Researcher: The target is an HTH cro/C1-type domain-containing protein from Eubacteriales: MTDSRKLKAVIIEKGFTQDQIAELIGMSSATFSYKLNNKVEFKASEILIISKVLELTTQQTMDIFFAENVENKSTKLSAST

The starting binder is this nanobody: QVQLQESGGGLVQAGGSLRLSCAASGSSFILILAGWYRQAPGKEREFVATIVGEDIINYADSVKGRFTISRDNAKNTVYLQMNSLKPEDTAVYYCAVLVRNLRVRRRRLLYWGQGTQVTVSS

Computed backbone of the complex, before any changes:
């Protein structure tokens, strides 16, 4: 659900480390890494805080955190029979 | 350059209340996020509460319903009202603020206060 590459890129662009973001939102670095890599989903409250901290537009927030079935990690194989 | 002044800590009996204040002063900044974090002896620093903008608020589960974070934009001050205090709330409380500096190329800066001791006796 989360576009890991876009989120990592935005964190760096905005001058943060992943550890800094994790601490600010009340999350261990390990848990943040799990959520960033789609092992666990971000909670809605976490998405709102991250979006404000990174000053994301509505579109960026949707593209990063609500990336359902998009080709950011793997392409759905049309011949997956 | 932002300076943080924390106040309001002290010793209180269980069931009591304290209000922490964190005043941000300095030139040419906008306050994006303010938060409270605490560190008990022998433990890692833990999240307590954040306020982002005017109305995006989050609390740690251990303090939800007892603590209230607020901010006064005119004073650039963030408050933590702590009610129904318990001995396990004993810690050094730190405020942290994320500001947008209007003059620096990396326009967001994170500042931490020096901490204020809160001690809750049983």
């Amino acid at each position: 659900m989360t576009d890991s590459r876009k989120l990592k890129a935005v964190i760096i662009e905005k001058g943060f480390t992943q550890d800094q973001i994790a601490e600010l939102i009340g999350m261990s670095s390990a848990t943040f890494s799990y959520k960033l890599n789609n092992k666990v989903e971000f909670k809605a409250s976490e998405i709102l805080i991250i979006s404000k901290v990174l000053e994301l537009t509505t579109q960026q927030t949707m593209d990063i955190f609500f990336a359902e079935n998009v080709e950011n990690k793997s392409t759905k194989l049309s011949a997956s029979t | 350059q932002v300076q943080l002044q924390e106040s309001g800590g002290g010793l209180v009996q269980a069931g009591g209340s304290l209000r922490l204040s964190c005043a941000a002063s300095g030139s040419s900044f906008i306050l994006i996020l303010a938060g409270w974090y605490r560190q008990a002896p022998g433990k890692e620093r833990e999240f307590v509460a954040t306020i982002v903008g005017e109305d995006i608020i989050n609390y740690a589960d251990s303090v939800k319903g007892r603590f209230t974070i607020s901010r006064d934009n005119a004073k650039n001050t963030v408050y933590l009202q702590m009610n129904s205090l318990k001995p396990e709330d004993t810690a050094v409380y730190y405020c942290a603020v994320l500001v947008r500096n209007l003059r620096v190329r990396r326009r967001r800066l994170l500042y931490w206060g020096q901490g204020t001791q809160v001690t809750v006796s049983s």

Numbering runs sequentially along each chain. What is the site like?

Modeller: The target offers hydrophobic F16, L24, I25, L48, I49 and V53, mostly on helices, alongside polar Q20, charged K14, E23, K52 and E55, and loop glycines G15 and G26. The nanobody meets it with all three CDRs and framework residues Y37, R45, F47 and W112. The structures and binding verdicts here all come from computation, not measurement. Each candidate is compared with its parent, the best design so far.

Researcher: What does R to Q at position 108, in CDR3, do?

Modeller: It is predicted to improve binding and becomes the parent. Binder R108 forms a salt bridge with target E55 but sits near the like-charged K14. Glutamine still lies against F16 and E55, and hydrogen bonds to E55 and the V53 backbone. Binder I32 and R100 also settle against E55. A neutral polar side chain probably suits these mixed charges better.

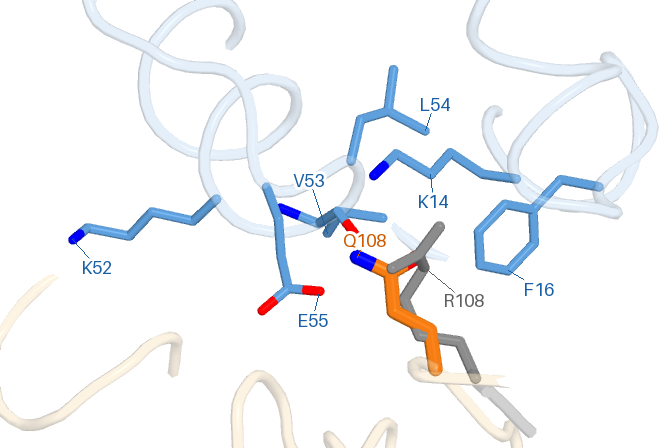
R to Q at position 108 near target K14, F16, V53 and E55, with the old side chain gray, the new one orange and target residues blue. In every panel, a dashed line is a polar contact in that particular model; some don't hold up in repeat predictions, and the text doesn't count them.

Researcher: And L to V at position 33, in CDR1?

Modeller: Predicted affinity is much lower, so the parent stays. Binder L33 rests on target L24, whereas the valine candidate has no reliable modelled placement. The shorter side chain may fail to fill that spot.

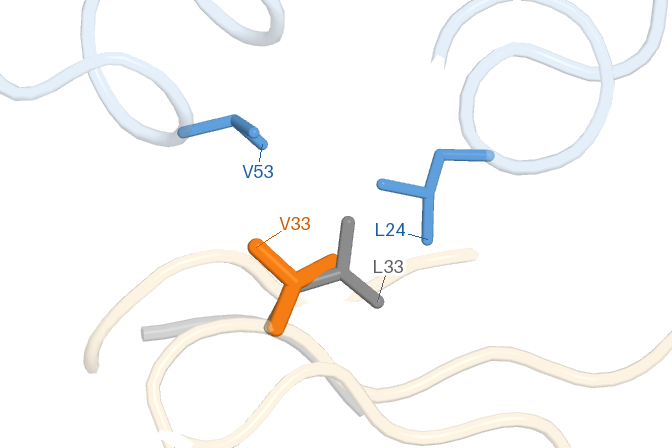
L to V at position 33, with target L24 and V53.

Researcher: How about I to Y at position 32?

Modeller: That is predicted to be strongly deleterious and is dropped. Binder I32 lies against target E55. With tyrosine the complex is too uncertain to read contacts from, so crowding by the ring is only a guess.

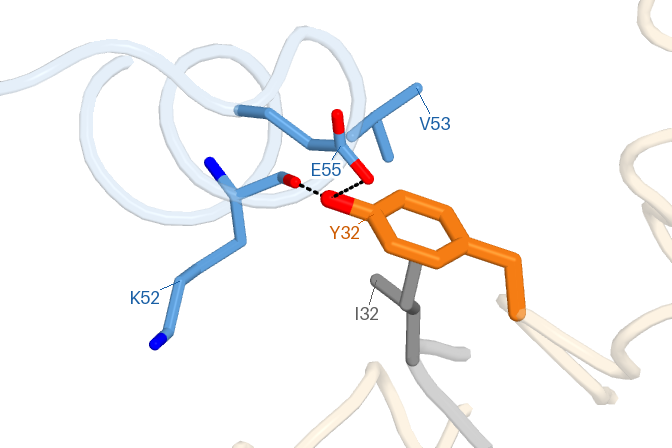
I to Y at position 32, with target K52, V53 and E55.

Researcher: What happens with N to K at position 58, in CDR2?

Modeller: The modelled interaction gets much stronger, making this the parent. Binder N58 only grazes target I49. Lysine hydrogen bonds to the backbone of target I25 and G26, and binder I56 gains contact with L48. Lysine's length plausibly lets its amine reach carbonyls exposed where the helix ends.

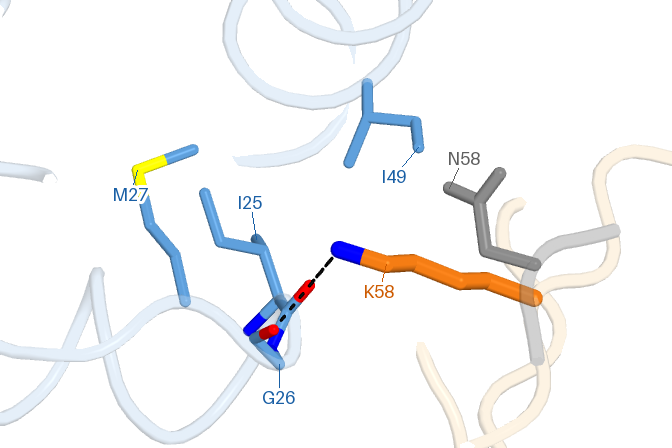
N to K at position 58, with target I25, G26 and I49.

Researcher: What about L to I at position 110, in CDR3?

Modeller: Predicted affinity increases, and the edit is kept. Leucine contacts target L24, while isoleucine covers F16 and Q20 as well. Binder Q108 also trades its hydrogen bond to target E55 for one to K14. The different branching seems to fit this parent better.

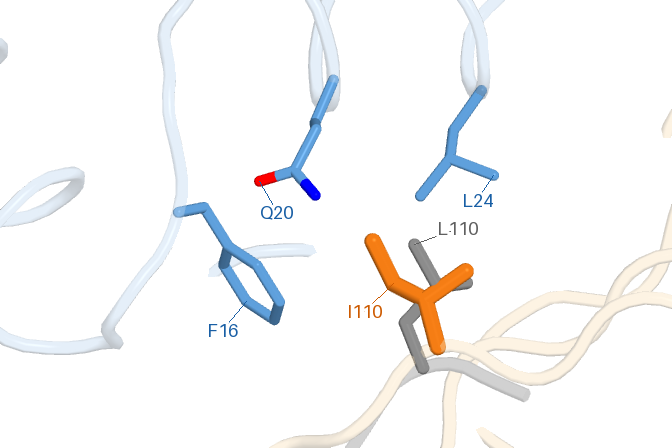
L to I at position 110, with target F16, Q20 and L24.

Researcher: Take three together: T to D at position 50, K to N at position 58 and R to H at position 106.

Modeller: The combination is predicted to impair binding severely and is discarded. In the parent, binder T50 skims target L24, K58 bonds to the I25 and G26 backbone, and R106 forms a salt bridge with E13. The candidate has no dependable pose. It reverses the helpful edit at 58, removes a positive charge at 106 and puts an acid near hydrophobic residues, but these effects cannot be separated.

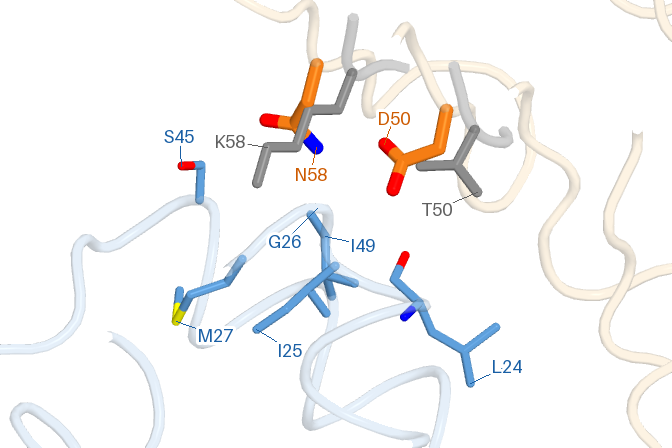
T to D at position 50 and K to N at position 58, with target L24, I25, G26 and I49.

Researcher: What does I to L at position 56, in CDR2, change?

Modeller: It is predicted to be neutral, so the parent stands. Here binder I56 touches target I49 and K52, and leucine adds L48 without evident benefit. Either hydrophobic shape appears to serve.

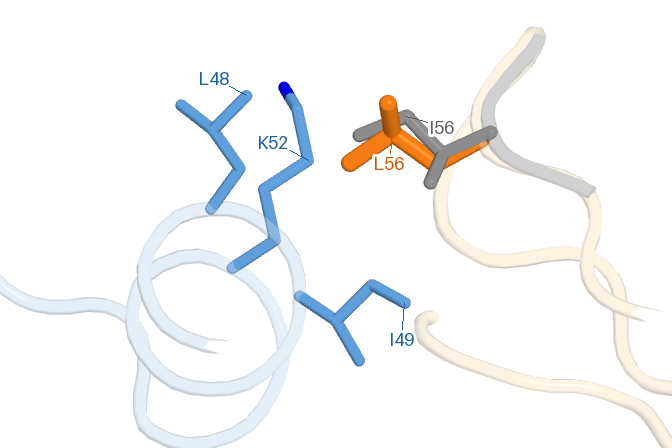
I to L at position 56, with target L48, I49 and K52.

Researcher: And I to Y at position 110?

Modeller: Predicted affinity decreases sharply, and isoleucine stays. Tyrosine retains target L24 but loses F16 and Q20. Binder Y37 stops packing against L24, and Q108 switches its hydrogen bond from K14 back to E55. The ring is probably too bulky to sit without disturbing its neighbours.

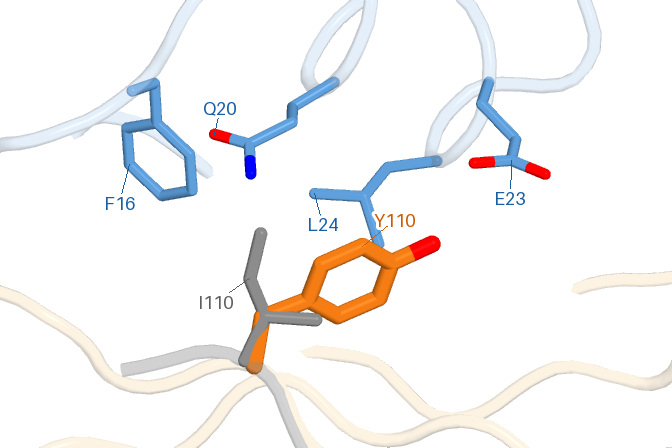
I to Y at position 110, with target F16, Q20 and L24.

Researcher: How does V to L at position 52, in CDR2, fare?

Modeller: The modelled interaction gets far weaker, so valine remains. Both side chains touch target I49 and K52, but the surroundings change. Binder I32 leaves target V53, L33 leaves L24, and Q108 loses its bond to K14. The longer side chain may push CDR1 out of position.

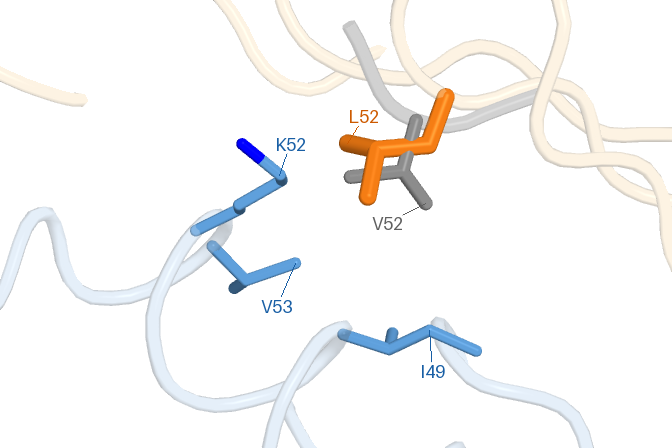
V to L at position 52, with target I49, K52 and V53.

Researcher: What about T to I at position 50, I to L at position 56 and L to T at position 98?

Modeller: Together they are predicted to be beneficial, and all three enter the parent. Binder I50 packs against target I25 and I49, where threonine only brushes L24, and L56 adds L48. In CDR3, T98 gives up leucine's packing on F16 and V53 for glancing contact. Meanwhile binder L33 gains V53 and L109 gains G15 and F16, though I32 loses V53, Y37 loses E23 and Q108 loses its K14 bond. Better hydrophobic filling at 50 is a plausible reason, but only the edit at 56 has a separate result, which is neutral.

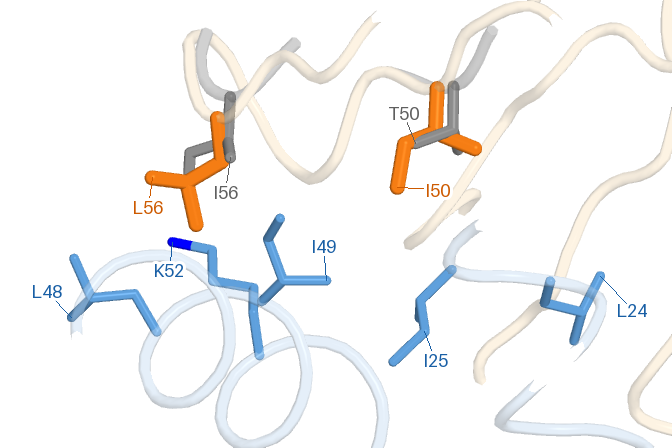
T to I at position 50 and I to L at position 56, with target I25, L48, I49 and K52.

Researcher: What does I to L at position 110 do in this parent?

Modeller: Predicted affinity is about the same, and I110 stays. Leucine holds target Q20 and L24 but loses F16. Binder Q108 picks up F16 and a backbone hydrogen bond with K14, and I32 regains V53, while I50 and L109 lose contacts. These shifts may cancel, so isoleucine's earlier advantage seems to depend on its surroundings.

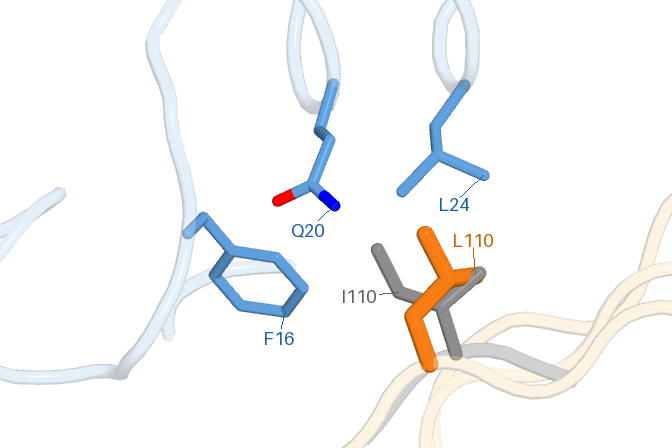
I to L at position 110, with target F16, Q20 and L24.

Researcher: And R to K at position 100, in CDR3?

Modeller: The modelled interaction is essentially unchanged, so the parent keeps arginine. Both residues lie against target E55 and form a salt bridge with it. Binder N101 adds a backbone hydrogen bond to E55, while L109 loses G15. Either positive side chain appears adequate.

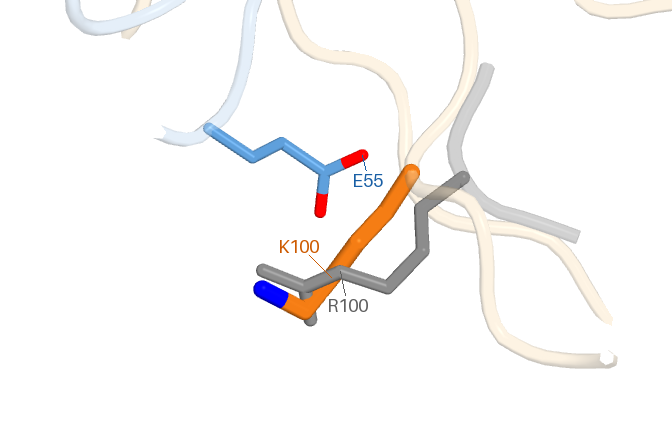
R to K at position 100, with target E55.

Researcher: What comes of V to N at position 52?

Modeller: It is predicted to impair binding greatly and is not kept. Valine packs against target K52, which asparagine hardly reaches. Binder L33 loses L24, K58 loses its G26 bond and R100 loses packing on E55, despite new contacts from T98 and Q108. With leucine also unfavorable, this position seems to need both small size and nonpolar character.

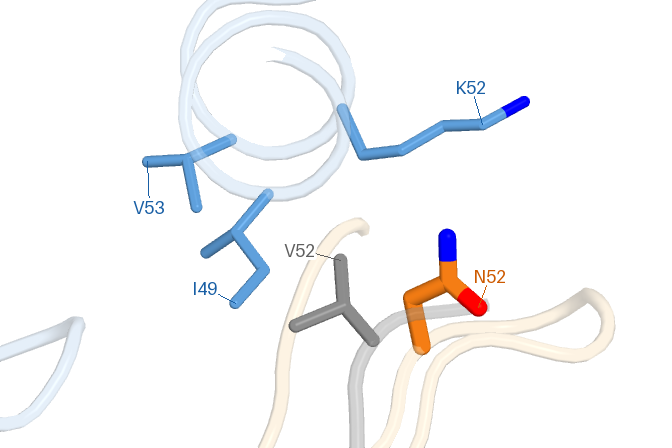
V to N at position 52, with target I49, K52 and V53.

Researcher: How about I to E at position 50?

Modeller: Predicted affinity is far lower, and I50 remains. Isoleucine sits against target I25 and I49, while the glutamate candidate cannot be placed with confidence. Burying a charge against those side chains is probably costly, which also fits the earlier combination containing aspartate.

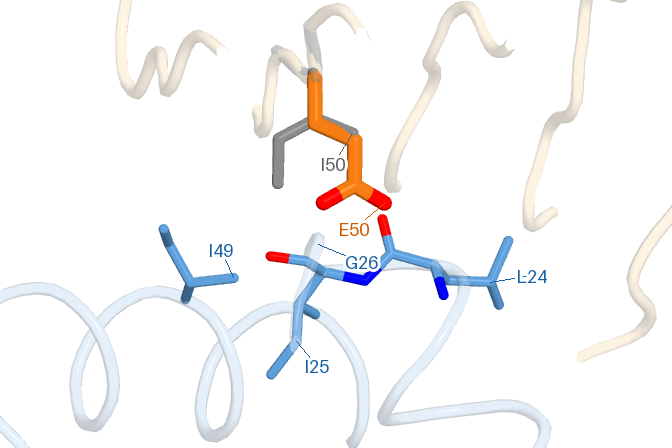
I to E at position 50, laid onto the parent's pose, with target L24, I25 and I49.

Researcher: What about L to F at position 33?

Modeller: The edit is predicted to be highly deleterious, so leucine stays. Phenylalanine touches the same target L24 and V53. However, binder K58 loses its G26 bond, L109 leaves G15 and F16, and R106 nears the like-charged K14, although Q108 gains contacts. The ring may shift the whole interface. Given the valine result, leucine's size seems well matched here.

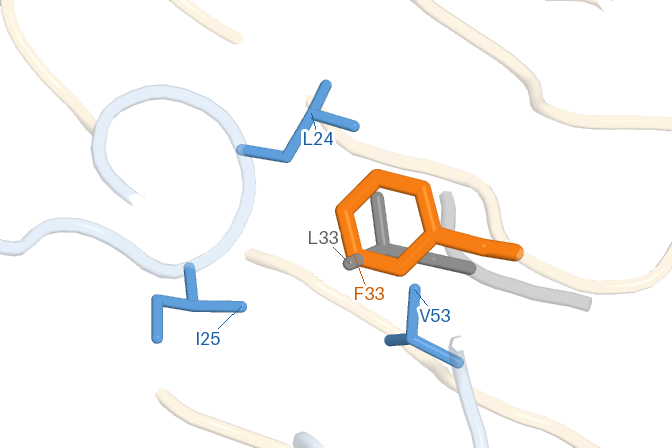
L to F at position 33, with target L24, I25 and V53.

Researcher: And I to A at position 32, V to I at position 52 and L to G at position 56?

Modeller: The modelled interaction gets much weaker, and none is carried forward. Binder A32 nearly loses target E55, and G56 gives up leucine's packing on L48, I49 and K52. Binder I52 adds I49 and V53, and binder D55 forms a salt bridge with target K52, but L33, I50 and K58 each lose a contact. Lost packing may outweigh the gains, though no single edit can be blamed.

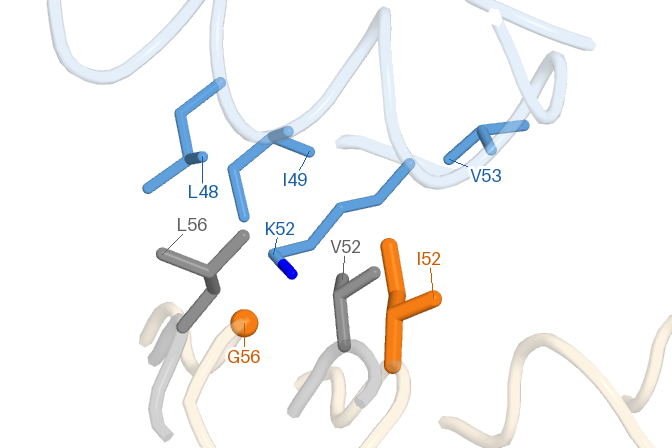
V to I at position 52 and L to G at position 56, with target L48, I49, K52 and V53.

Researcher: What does L to M at position 109, in CDR3, do?

Modeller: It is predicted to be neutral, leaving the parent in place. Leucine touches target G15 and F16, and methionine only F16. The glycine contact appears to matter little.

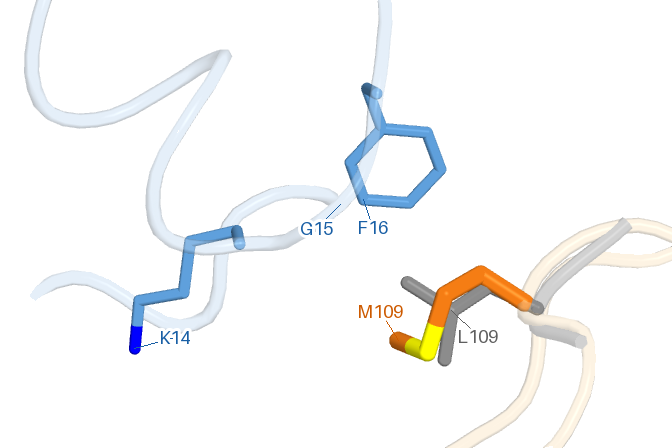
L to M at position 109, with target G15 and F16.

Researcher: Which design is best overall?

Modeller: The parent carrying I50, L56, K58, T98, Q108 and I110. Its modelled interface is confident, and its predicted affinity is far higher than at the start.

Its sequence is: QVQLQESGGGLVQAGGSLRLSCAASGSSFILILAGWYRQAPGKEREFVAIIVGEDLIKYADSVKGRFTISRDNAKNTVYLQMNSLKPEDTAVYYCAVTVRNLRVRRRQLIYWGQGTQVTVSS

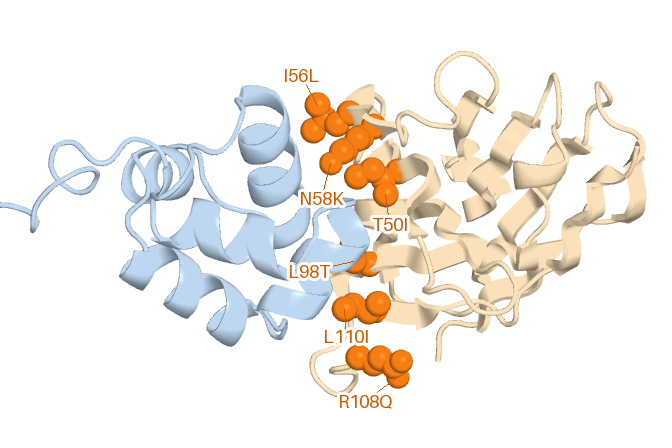
The whole final complex, with the target pale blue, the binder pale orange and side chains that differ from the start as orange spheres.

Researcher: So what does this target want from a binder?

Modeller: The predictions favor closely sized aliphatic side chains over its hydrophobic surface. That means binder L33 on target L24 and V53, I50 on I25 and I49, V52 against K52, and I32 against E55. Leucine or isoleucine serves at 56 and, in the best design, at 110, while 109 accepts leucine or methionine. Unedited framework residues Y37, R45, F47 and W112 cover target E23 through G26.

Among polar contacts, the predictions favor lysine at 58 for the target's I25 and G26 backbone, a positive residue at 100 for E55, and glutamine over arginine at 108, near K14. They disfavor the aromatic rings tried at 32, 33 and 110, a shorter side chain at 33, a longer or polar one at 52, and a negative charge at 50.